# Fitting a nanobody to an RsbRD N-terminal domain

A phenylalanine sits on one of the target's helices, its aromatic ring sharing a patch of surface with glutamines, a leucine and charged side chains. That patch belongs to an RsbT co-antagonist protein RsbRD N-terminal domain-containing protein from Chloroflexota, and our binder is a nanobody. All structures and binding effects here are model predictions, so experiments might show something different.

Target sequence: MCEHHAEKIAEQWYQAVSTNPRTPSYHSIPKETCLFQAAFLYKNLRSAYFSDNSFQQVRQLLDQLQYIEGLYAKGVPLPEAIYALVLMRRHIWLYSEFQVLCNTALDLQQEIESVNRTLLLFDYATYILAQKYHEMAG

Starting nanobody: QVQLVESGGGLVQAEGSLRLSCLVSGDDFSKYIKGWYRQAPGKQREFVARIYSAGVTHYADSVRGRFTISKDNSKKTLYLQMGSLQPEDTAVYYCRLEWKYDYWGQGTQVTVSS

Co-folded model of the target and the binder:
């Protein structure tokens, strides 16, 4: 995934979470905060992907922004936080679909491999999100 | 309770510099997301800069390259170094802490004369 696309994907994701009825808490989170955090996560997912310990890299990425702690402090319920992550993953796919698609078998296979690798990183993020919410609820 | 006290504001000529400080009383300073906001007369309060506990920084486009946010956990102090100041930077500047609670300082006036 090209890094200059991260900001465009984050903008599309923000349009979704700021209006989606399943993410009402995000309607009141400032746009600049949402965009910065989403773009930061999108830009850094690639380095986590190529790491020998991608789970630890995803955790460090979330920790660097205090992303989960910030959501919890704002009172964002866990189902909304999960749905927002699902939308982040979905918007990578939607953005790729709107770009010029190359129909060669090689380009298609490279795209499928990229999506599968990205899905794993978001699976890790979802697990960590649930784990931290559970720990903070005590 | 957490209390935030800003200082370092004042009058400065255009292209000048100021350094704002925010002294924090209370526990857990290092855990808060720390930020600076400003409010000009007749305008809404706006984001200026933020620093996360791990040191990641975020700046508003209008101040990127001119302002630097930093922190000193041992002194429980948040800083904003403001350079290349312009009359448009005139505002009351507020520090903010976000974690378990959302705390704001009382503000310090920065006035930039042309």
């Amino acid at each position: 995934m090209c890094e200059h696309h991260a900001e465009k994907i984050a903008e599309q994701w923000y349009q979704a979470v700021s209006t989606n009825p399943r993410t009402p808490s995000y309607h009141s989170i400032p746009k600049e905060t949402c965009l910065f955090q989403a773009a930061f996560l999108y830009k850094n997912l690639r380095s986590a992907y190529f790491s020998d310990n991608s789970f630890q890299q995803v955790r460090q990425l979330l920790d660097q922004l205090q992303y989960i702690e910030g959501l919890y402090a704002k009172g964002v319920p866990l189902p909304e936080a999960i749905y927002a992550l699902v939308l982040m993953r979905r918007h990578i796919w939607l953005y790729s679909e709107f770009q010029v698609l190359c129909n060669t078998a090689l380009d298609l296979q490279q795209e499928i491999e990229s999506v599968n690798r990205t899905l794993l990183l978001f699976d890790y993020a979802t697990y960590i999100l649930a784990q931290k919410y559970h720990e903070m609820a005590g | 309770q957490v209390q935030l006290v800003e200082s370092g504001g004042g009058l400065v000529q255009a292209e000048g510099s100021l350094r704002l400080s925010c002294l924090v009383s209370g526990d857990d300073f290092s855990k808060y997301i720390k930020g600076w906001y400003r409010q000009a007369p007749g305008k809404q309060r706006e984001f200026v800069a933020r620093i996360y506990s791990a040191g990641v920084t975020h700046y508003a486009d209008s101040v990127r390259g001119r302002f630097t946010i930093s922190k000193d956990n041992s002194k429980k102090t948040l800083y904003l170094q403001m350079g290349s100041l312009q009359p448009e930077d005139t505002a009351v500047y507020y520090c903010r802490l976000e974690w378990k609670y959302d705390y704001w300082g009382q503000g310090t006036q920065v006035t930039v004369s042309s």

Residues are numbered sequentially along each chain, not by an antibody scheme. At the outset, the nanobody's CDR2 loop covers the target's F36, while CDR1 meets the target's Q66 and the binder's E98 forms a salt bridge with the target's K74. Each candidate adds a mutation to the parent sequence, meaning the best design so far. Mutated residues are always the binder's.

## 1. H58->N

H58, in CDR2, rests against the target's E32 and F36. Once H58->N is introduced, the nanobody is predicted to become a weaker binder. The smaller asparagine keeps F36 but loses E32, a contact that may be useful in this pose.

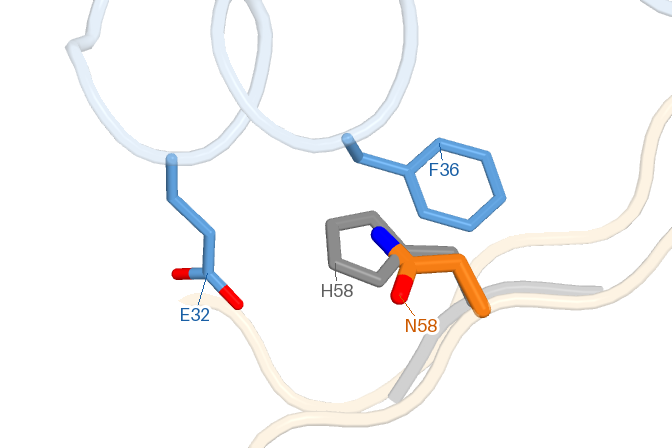
H58->N beside E32 and F36, with the old side chain in gray, the new one in orange and target residues in blue. Each close-up shows one of several predicted models, with close polar atoms joined by dashes; some don't hold up in repeat predictions, and the text doesn't count them.

## 2. V56->I

V56, also in CDR2, lies against the target's F36, F40 and Q64. Modeling suggests that with V56->I the binder retains about the same affinity. Isoleucine touches the same residues, so its extra carbon seems to add little here. The parent sequence stays.

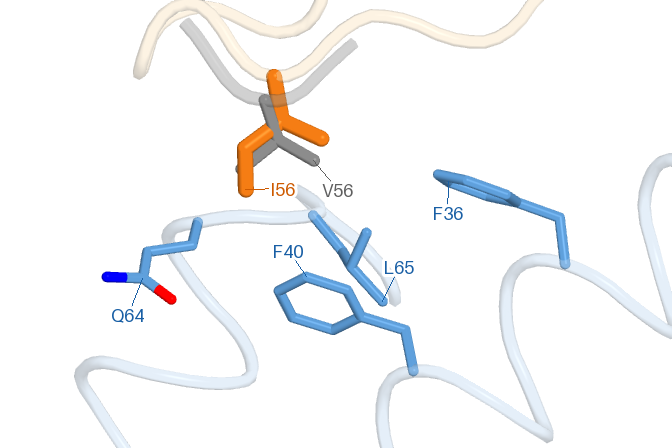
V56->I with the target's F36, F40, Q64 and L65.

## 3. K34->M

K34, in CDR1, makes no steady contact with the target. The predicted verdict on K34->M is improved binding, and this becomes the parent sequence.

Methionine makes no steady contact either, but the pose shifts. The binder's W99, in CDR3, now lies against the target's Q66 and G70 and hydrogen bonds to the Q66 backbone. In exchange, the binder gives up the S53 backbone bond to Q66, the V56 contact with Q64 and the E98 salt bridge. The effect is presumably indirect: an uncharged, hydrophobic side chain may settle the neighboring loops differently.

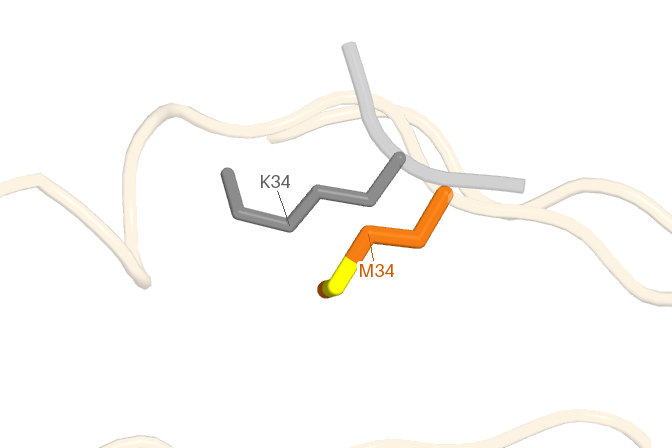
K34->M, with no target residue close enough to draw.

## 4. I33->L

Next door, I33 presses against the target's Q66. In this model, I33->L appears to leave the nanobody worse at binding. Leucine only grazes Q66, and the pose moves again. The binder's R50 and S53 gain contacts, but W99 loses its hold on Q66 and G70. Isoleucine's branch near the backbone may help support that arrangement.

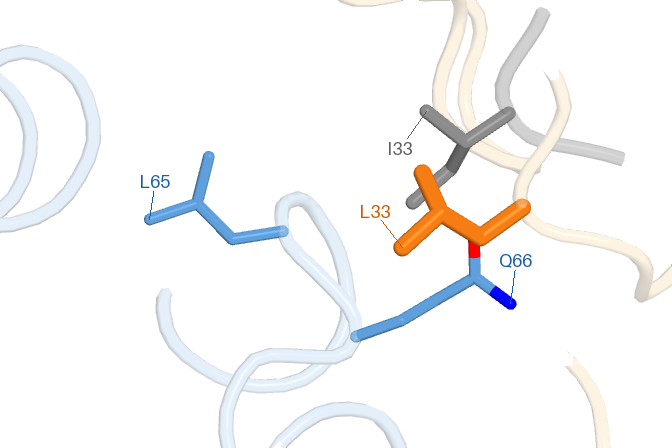
I33->L near the target's L65 and Q66.

## 5. Y52->H

Y52, in CDR2, nestles against the target's F36 and L65. Here we model Y52->H, and it appears to impair binding severely. No reliable pose emerges, so there are no new contacts to inspect. A smaller, more polar ring is plausibly a poor partner for these hydrophobic residues.

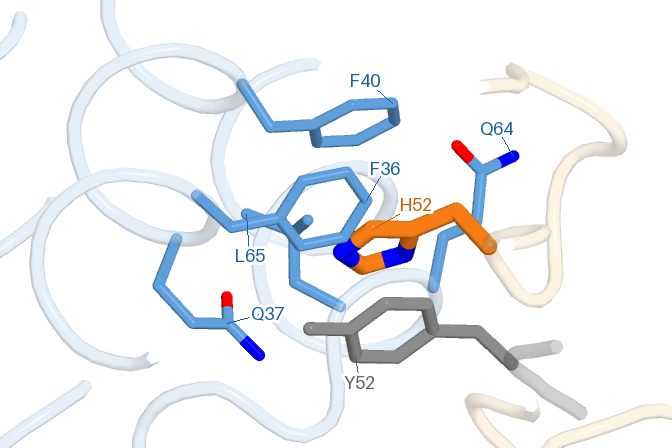
Y52->H among the target's F36, Q37, F40, Q64 and L65.

## 6. V56->G

In the current parent sequence, V56 touches the target's F36 and F40. With V56->G, predicted affinity falls far below the parent's, and the model cannot place the binder with confidence. Glycine probably leaves both rings uncovered and makes the loop more flexible.

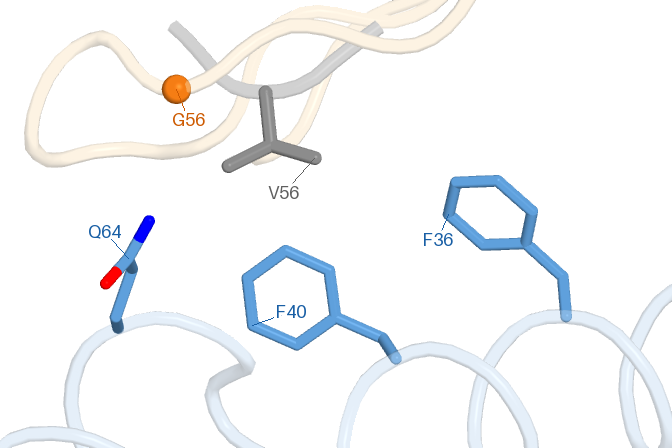
V56->G with the target's F36, F40 and Q64.

## 7. V56->F

The same valine, bridging the target's F36 and F40, now becomes aromatic. With V56->F in place, the nanobody is expected to bind more weakly. The ring reaches F40 and Q64 but misses F36, and the binder's R50 loses its hydrogen bond to the target's T33. Phenylalanine may be too bulky to sit where valine does.

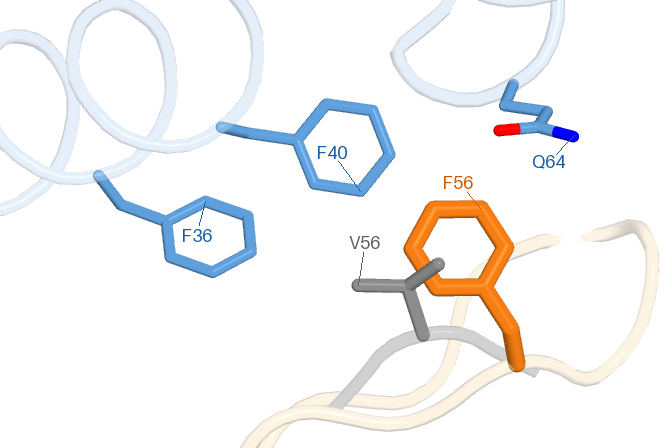
V56->F with the target's F36, F40 and Q64.

## 8. K100->Y

K100, in CDR3, leans on the target's E69. Modeling suggests that K100->Y costs the binder affinity. Tyrosine touches Q66, E69, G70 and A73 and hydrogen bonds to Q66, yet W99 no longer packs against Q66 and the bond from R50 to T33 disappears. The new contacts seem to displace more valuable ones, and removing a positive charge near E69 may also hurt.

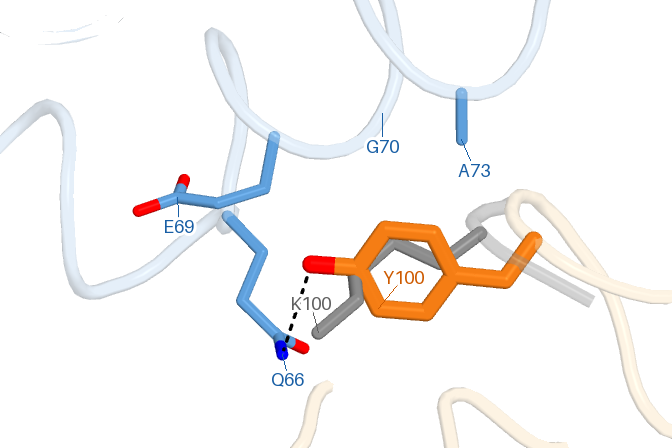
K100->Y along the target's Q66, E69, G70 and A73.

## 9. Y52->R

We return to Y52, seated on the target's F36 and L65. The computed verdict on Y52->R is much worse binding, with no dependable pose. A flexible, charged side chain is probably a poor substitute for a ring on this nonpolar surface.

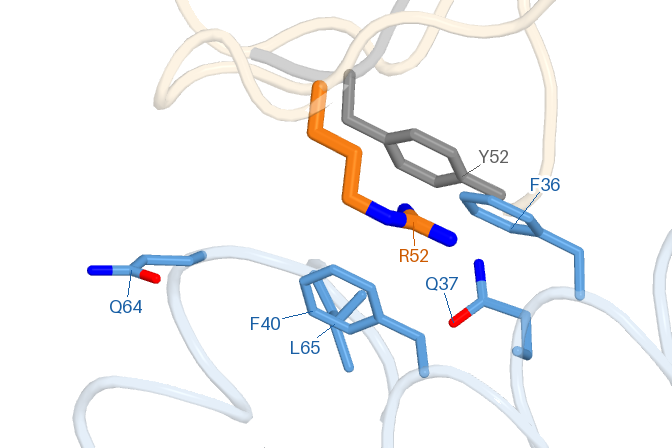
Y52->R among the target's F36, Q37, F40, Q64 and L65.

## 10. Y52->F

Y52->F removes only the hydroxyl from the ring that meets the target's F36 and L65. In this model, it leaves the nanobody far worse at binding. Phenylalanine keeps both contacts, though R50 loses its bond to the target's T33. The hydroxyl may help organize its surroundings, but the contacts do not fully explain so large a drop.

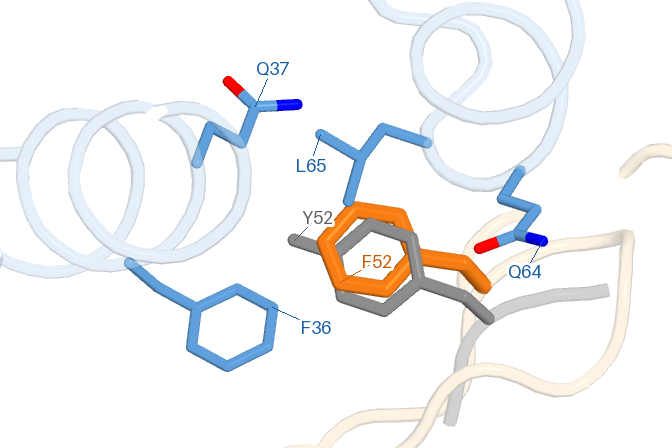
Y52->F with the target's F36, Q37, Q64 and L65.

## 11. H58->N

H58 still touches the target's E32 and F36, but the parent sequence now carries M34. Modeled in this setting, H58->N appears to enhance binding, and it is carried forward.

Asparagine keeps F36 and loses E32, just as in candidate 1, so these contacts do not explain the reversal. The backgrounds differ only at position 34, which suggests that the shifted pose changes what suits position 58.

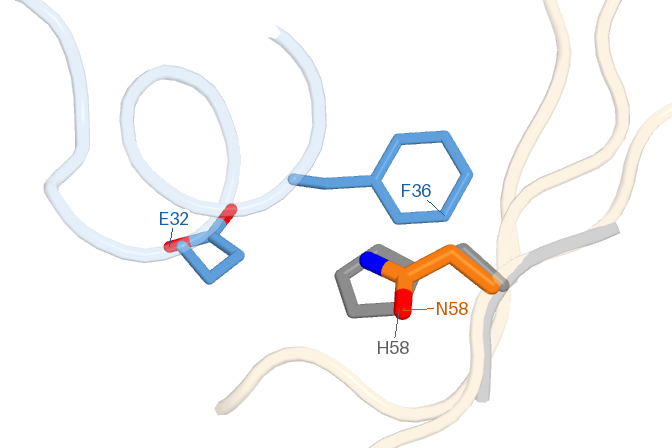
H58->N in the M34 background, beside the target's E32 and F36.

## 12. N58->R

The new N58 rests on the target's F36. After N58->R, predicted affinity is lower than the parent's. Arginine leaves F36 and merely brushes E32, forming no salt bridge.

CDR1 contacts also change. The binder's D28 and K31 find new ones with the target's Q66, and K31 pairs with the target's D63. However, the K31 backbone bond and the I33 contact with Q66 are lost, as is the framework F47 contact with E32. The long side chain may not fit without disturbing the interface.

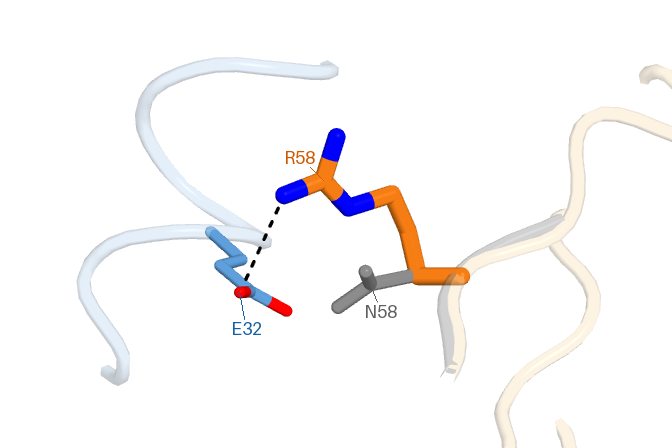
N58->R near the target's E32, with the old binder laid onto the new pose.

## 13. W99->S

By now W99 spans the target's T33, Q37, Q66, Y67, G70, L71 and K74, and hydrogen bonds to the Q66 backbone. Once W99->S is introduced, the nanobody is predicted to be a far weaker binder, and its pose becomes uncertain. Serine likely cannot fill the space that the broad indole ring occupies between the helices.

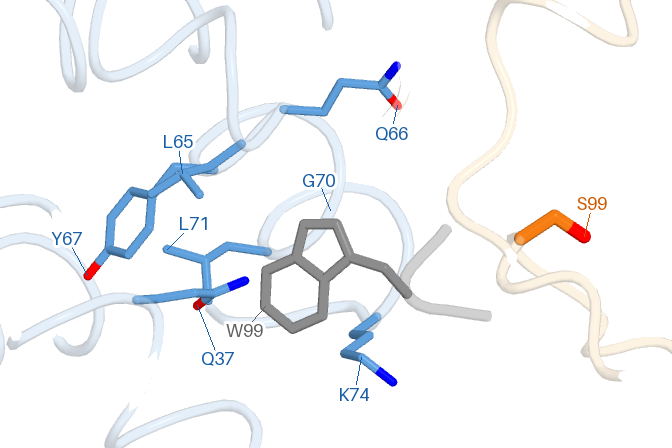
W99->S laid onto the earlier design's pose, with the target's Q37, L65, Q66, Y67, G70, L71 and K74.

## 14. R50->K

R50, in CDR2, forms a salt bridge with the target's E32 and a hydrogen bond with T33. Modeling suggests that with R50->K the binder loses much of its affinity, and no convincing pose is found. Lysine keeps the charge, but probably lacks the reach and spread of hydrogen bond donors that let arginine engage both partners.

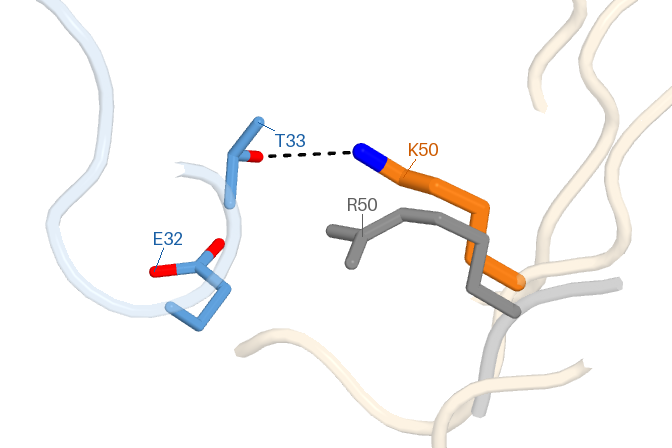
R50->K facing the target's E32 and T33.

## 15. V56->I

V56 touches the target's F36 and F40 in a parent sequence that now includes M34 and N58. The predicted verdict on V56->I is improved binding, so it is kept. Isoleucine holds both rings and restores the contact with Q64. In candidate 2, valine already reached Q64, which may be why the extra carbon helps only now.

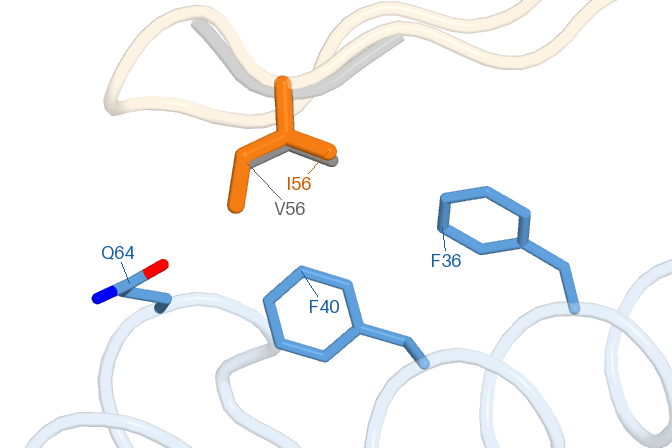
V56->I in the M34 and N58 background, with the target's F36, F40 and Q64.

## 16. I56->Y

I56 covers the target's F36, F40 and Q64. In this model, I56->Y makes the nanobody much worse at binding. Tyrosine keeps F40 and Q64 and adds a hydrogen bond to Q64, but like phenylalanine it misses F36. A compact, branched side chain seems to fit better than a ring.

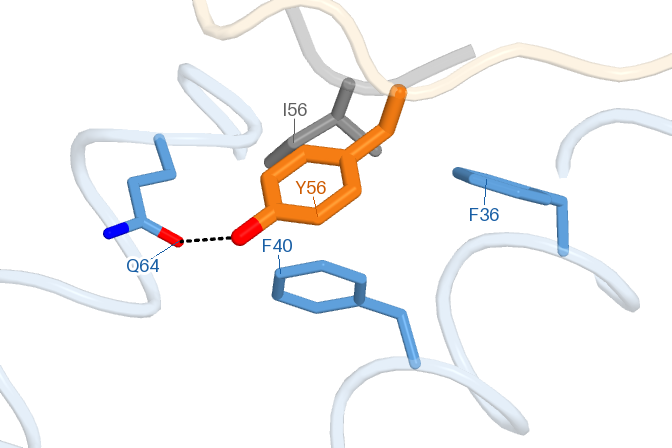
I56->Y with the target's F36, F40 and Q64.

## 17. Y52->M

Y52 still sits on the target's F36 and L65. This time we model Y52->M, and it appears to impair binding greatly. Methionine keeps both contacts and adds F40 and Q64, while the binder's Y37 and R50 gain contacts with E32 and F36, respectively.

However, R50 loses its bond to T33, I56 leaves F36 and K100 leaves Q66. The binder's E98 also comes close to the target's like-charged E32. A flexible chain apparently cannot keep its neighbors in place as tyrosine does.

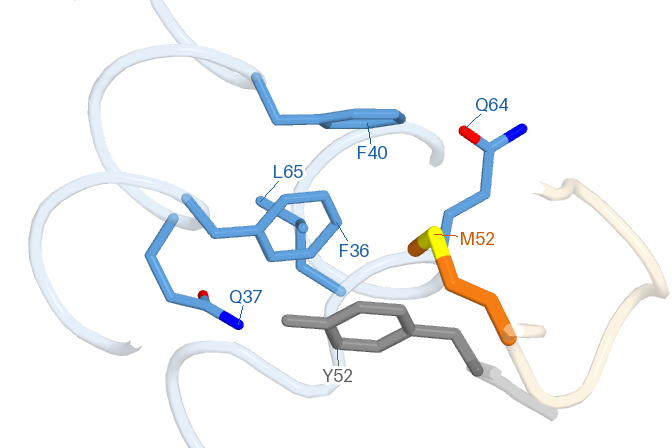
Y52->M among the target's F36, Q37, F40, Q64 and L65.

## 18. W99->K

W99 lies between the target's helices, reaching from T33 to K74 and bonding to the Q66 backbone. With W99->K, computed affinity drops far below the parent's, and the model settles on no trustworthy pose. Like serine, lysine lacks the broad ring, and it may also be repelled by the target's K74.

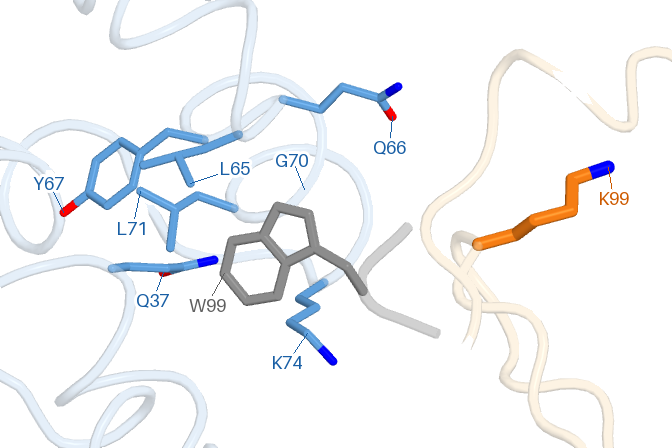
W99->K laid onto the earlier design's pose, with the target's Q37, L65, Q66, Y67, G70, L71 and K74.

## What this target wants

The best design is candidate 15, which combines K34->M, H58->N and V56->I. It has a confidently modeled interface and is predicted to bind far better than the starting nanobody.

Final sequence: QVQLVESGGGLVQAEGSLRLSCLVSGDDFSKYIMGWYRQAPGKQREFVARIYSAGITNYADSVRGRFTISKDNSKKTLYLQMGSLQPEDTAVYYCRLEWKYDYWGQGTQVTVSS

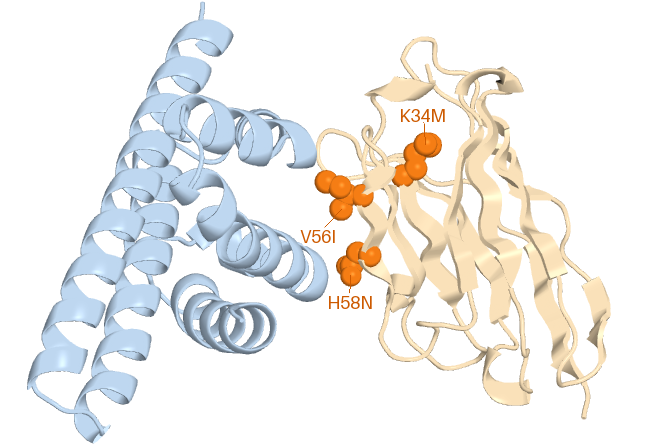
The final complex, with the target in pale blue, the binder in pale orange and the side chains that differ from the start as orange spheres.

The predictions favor a binder anchored by W99 between the helices, Y52 on the target's F36 and L65, and R50 against the target's E32 and T33. Every replacement tried at these positions is heavily penalized, even phenylalanine for tyrosine and lysine for arginine.

Around those anchors, the model prefers a branched aliphatic residue at binder position 56, ideally isoleucine, along with I33 against the target's Q66 and K100 beside its E69. It favors methionine at 34, which seems to act through the pose, and asparagine at 58 once that methionine is present.

The predictions argue against glycine or aromatic rings at 56, leucine at 33, arginine at 58 and tyrosine at 100. They also discourage adding contacts at the expense of the binder's hold on the target's F36, the R50 bond to T33 or the seating of W99.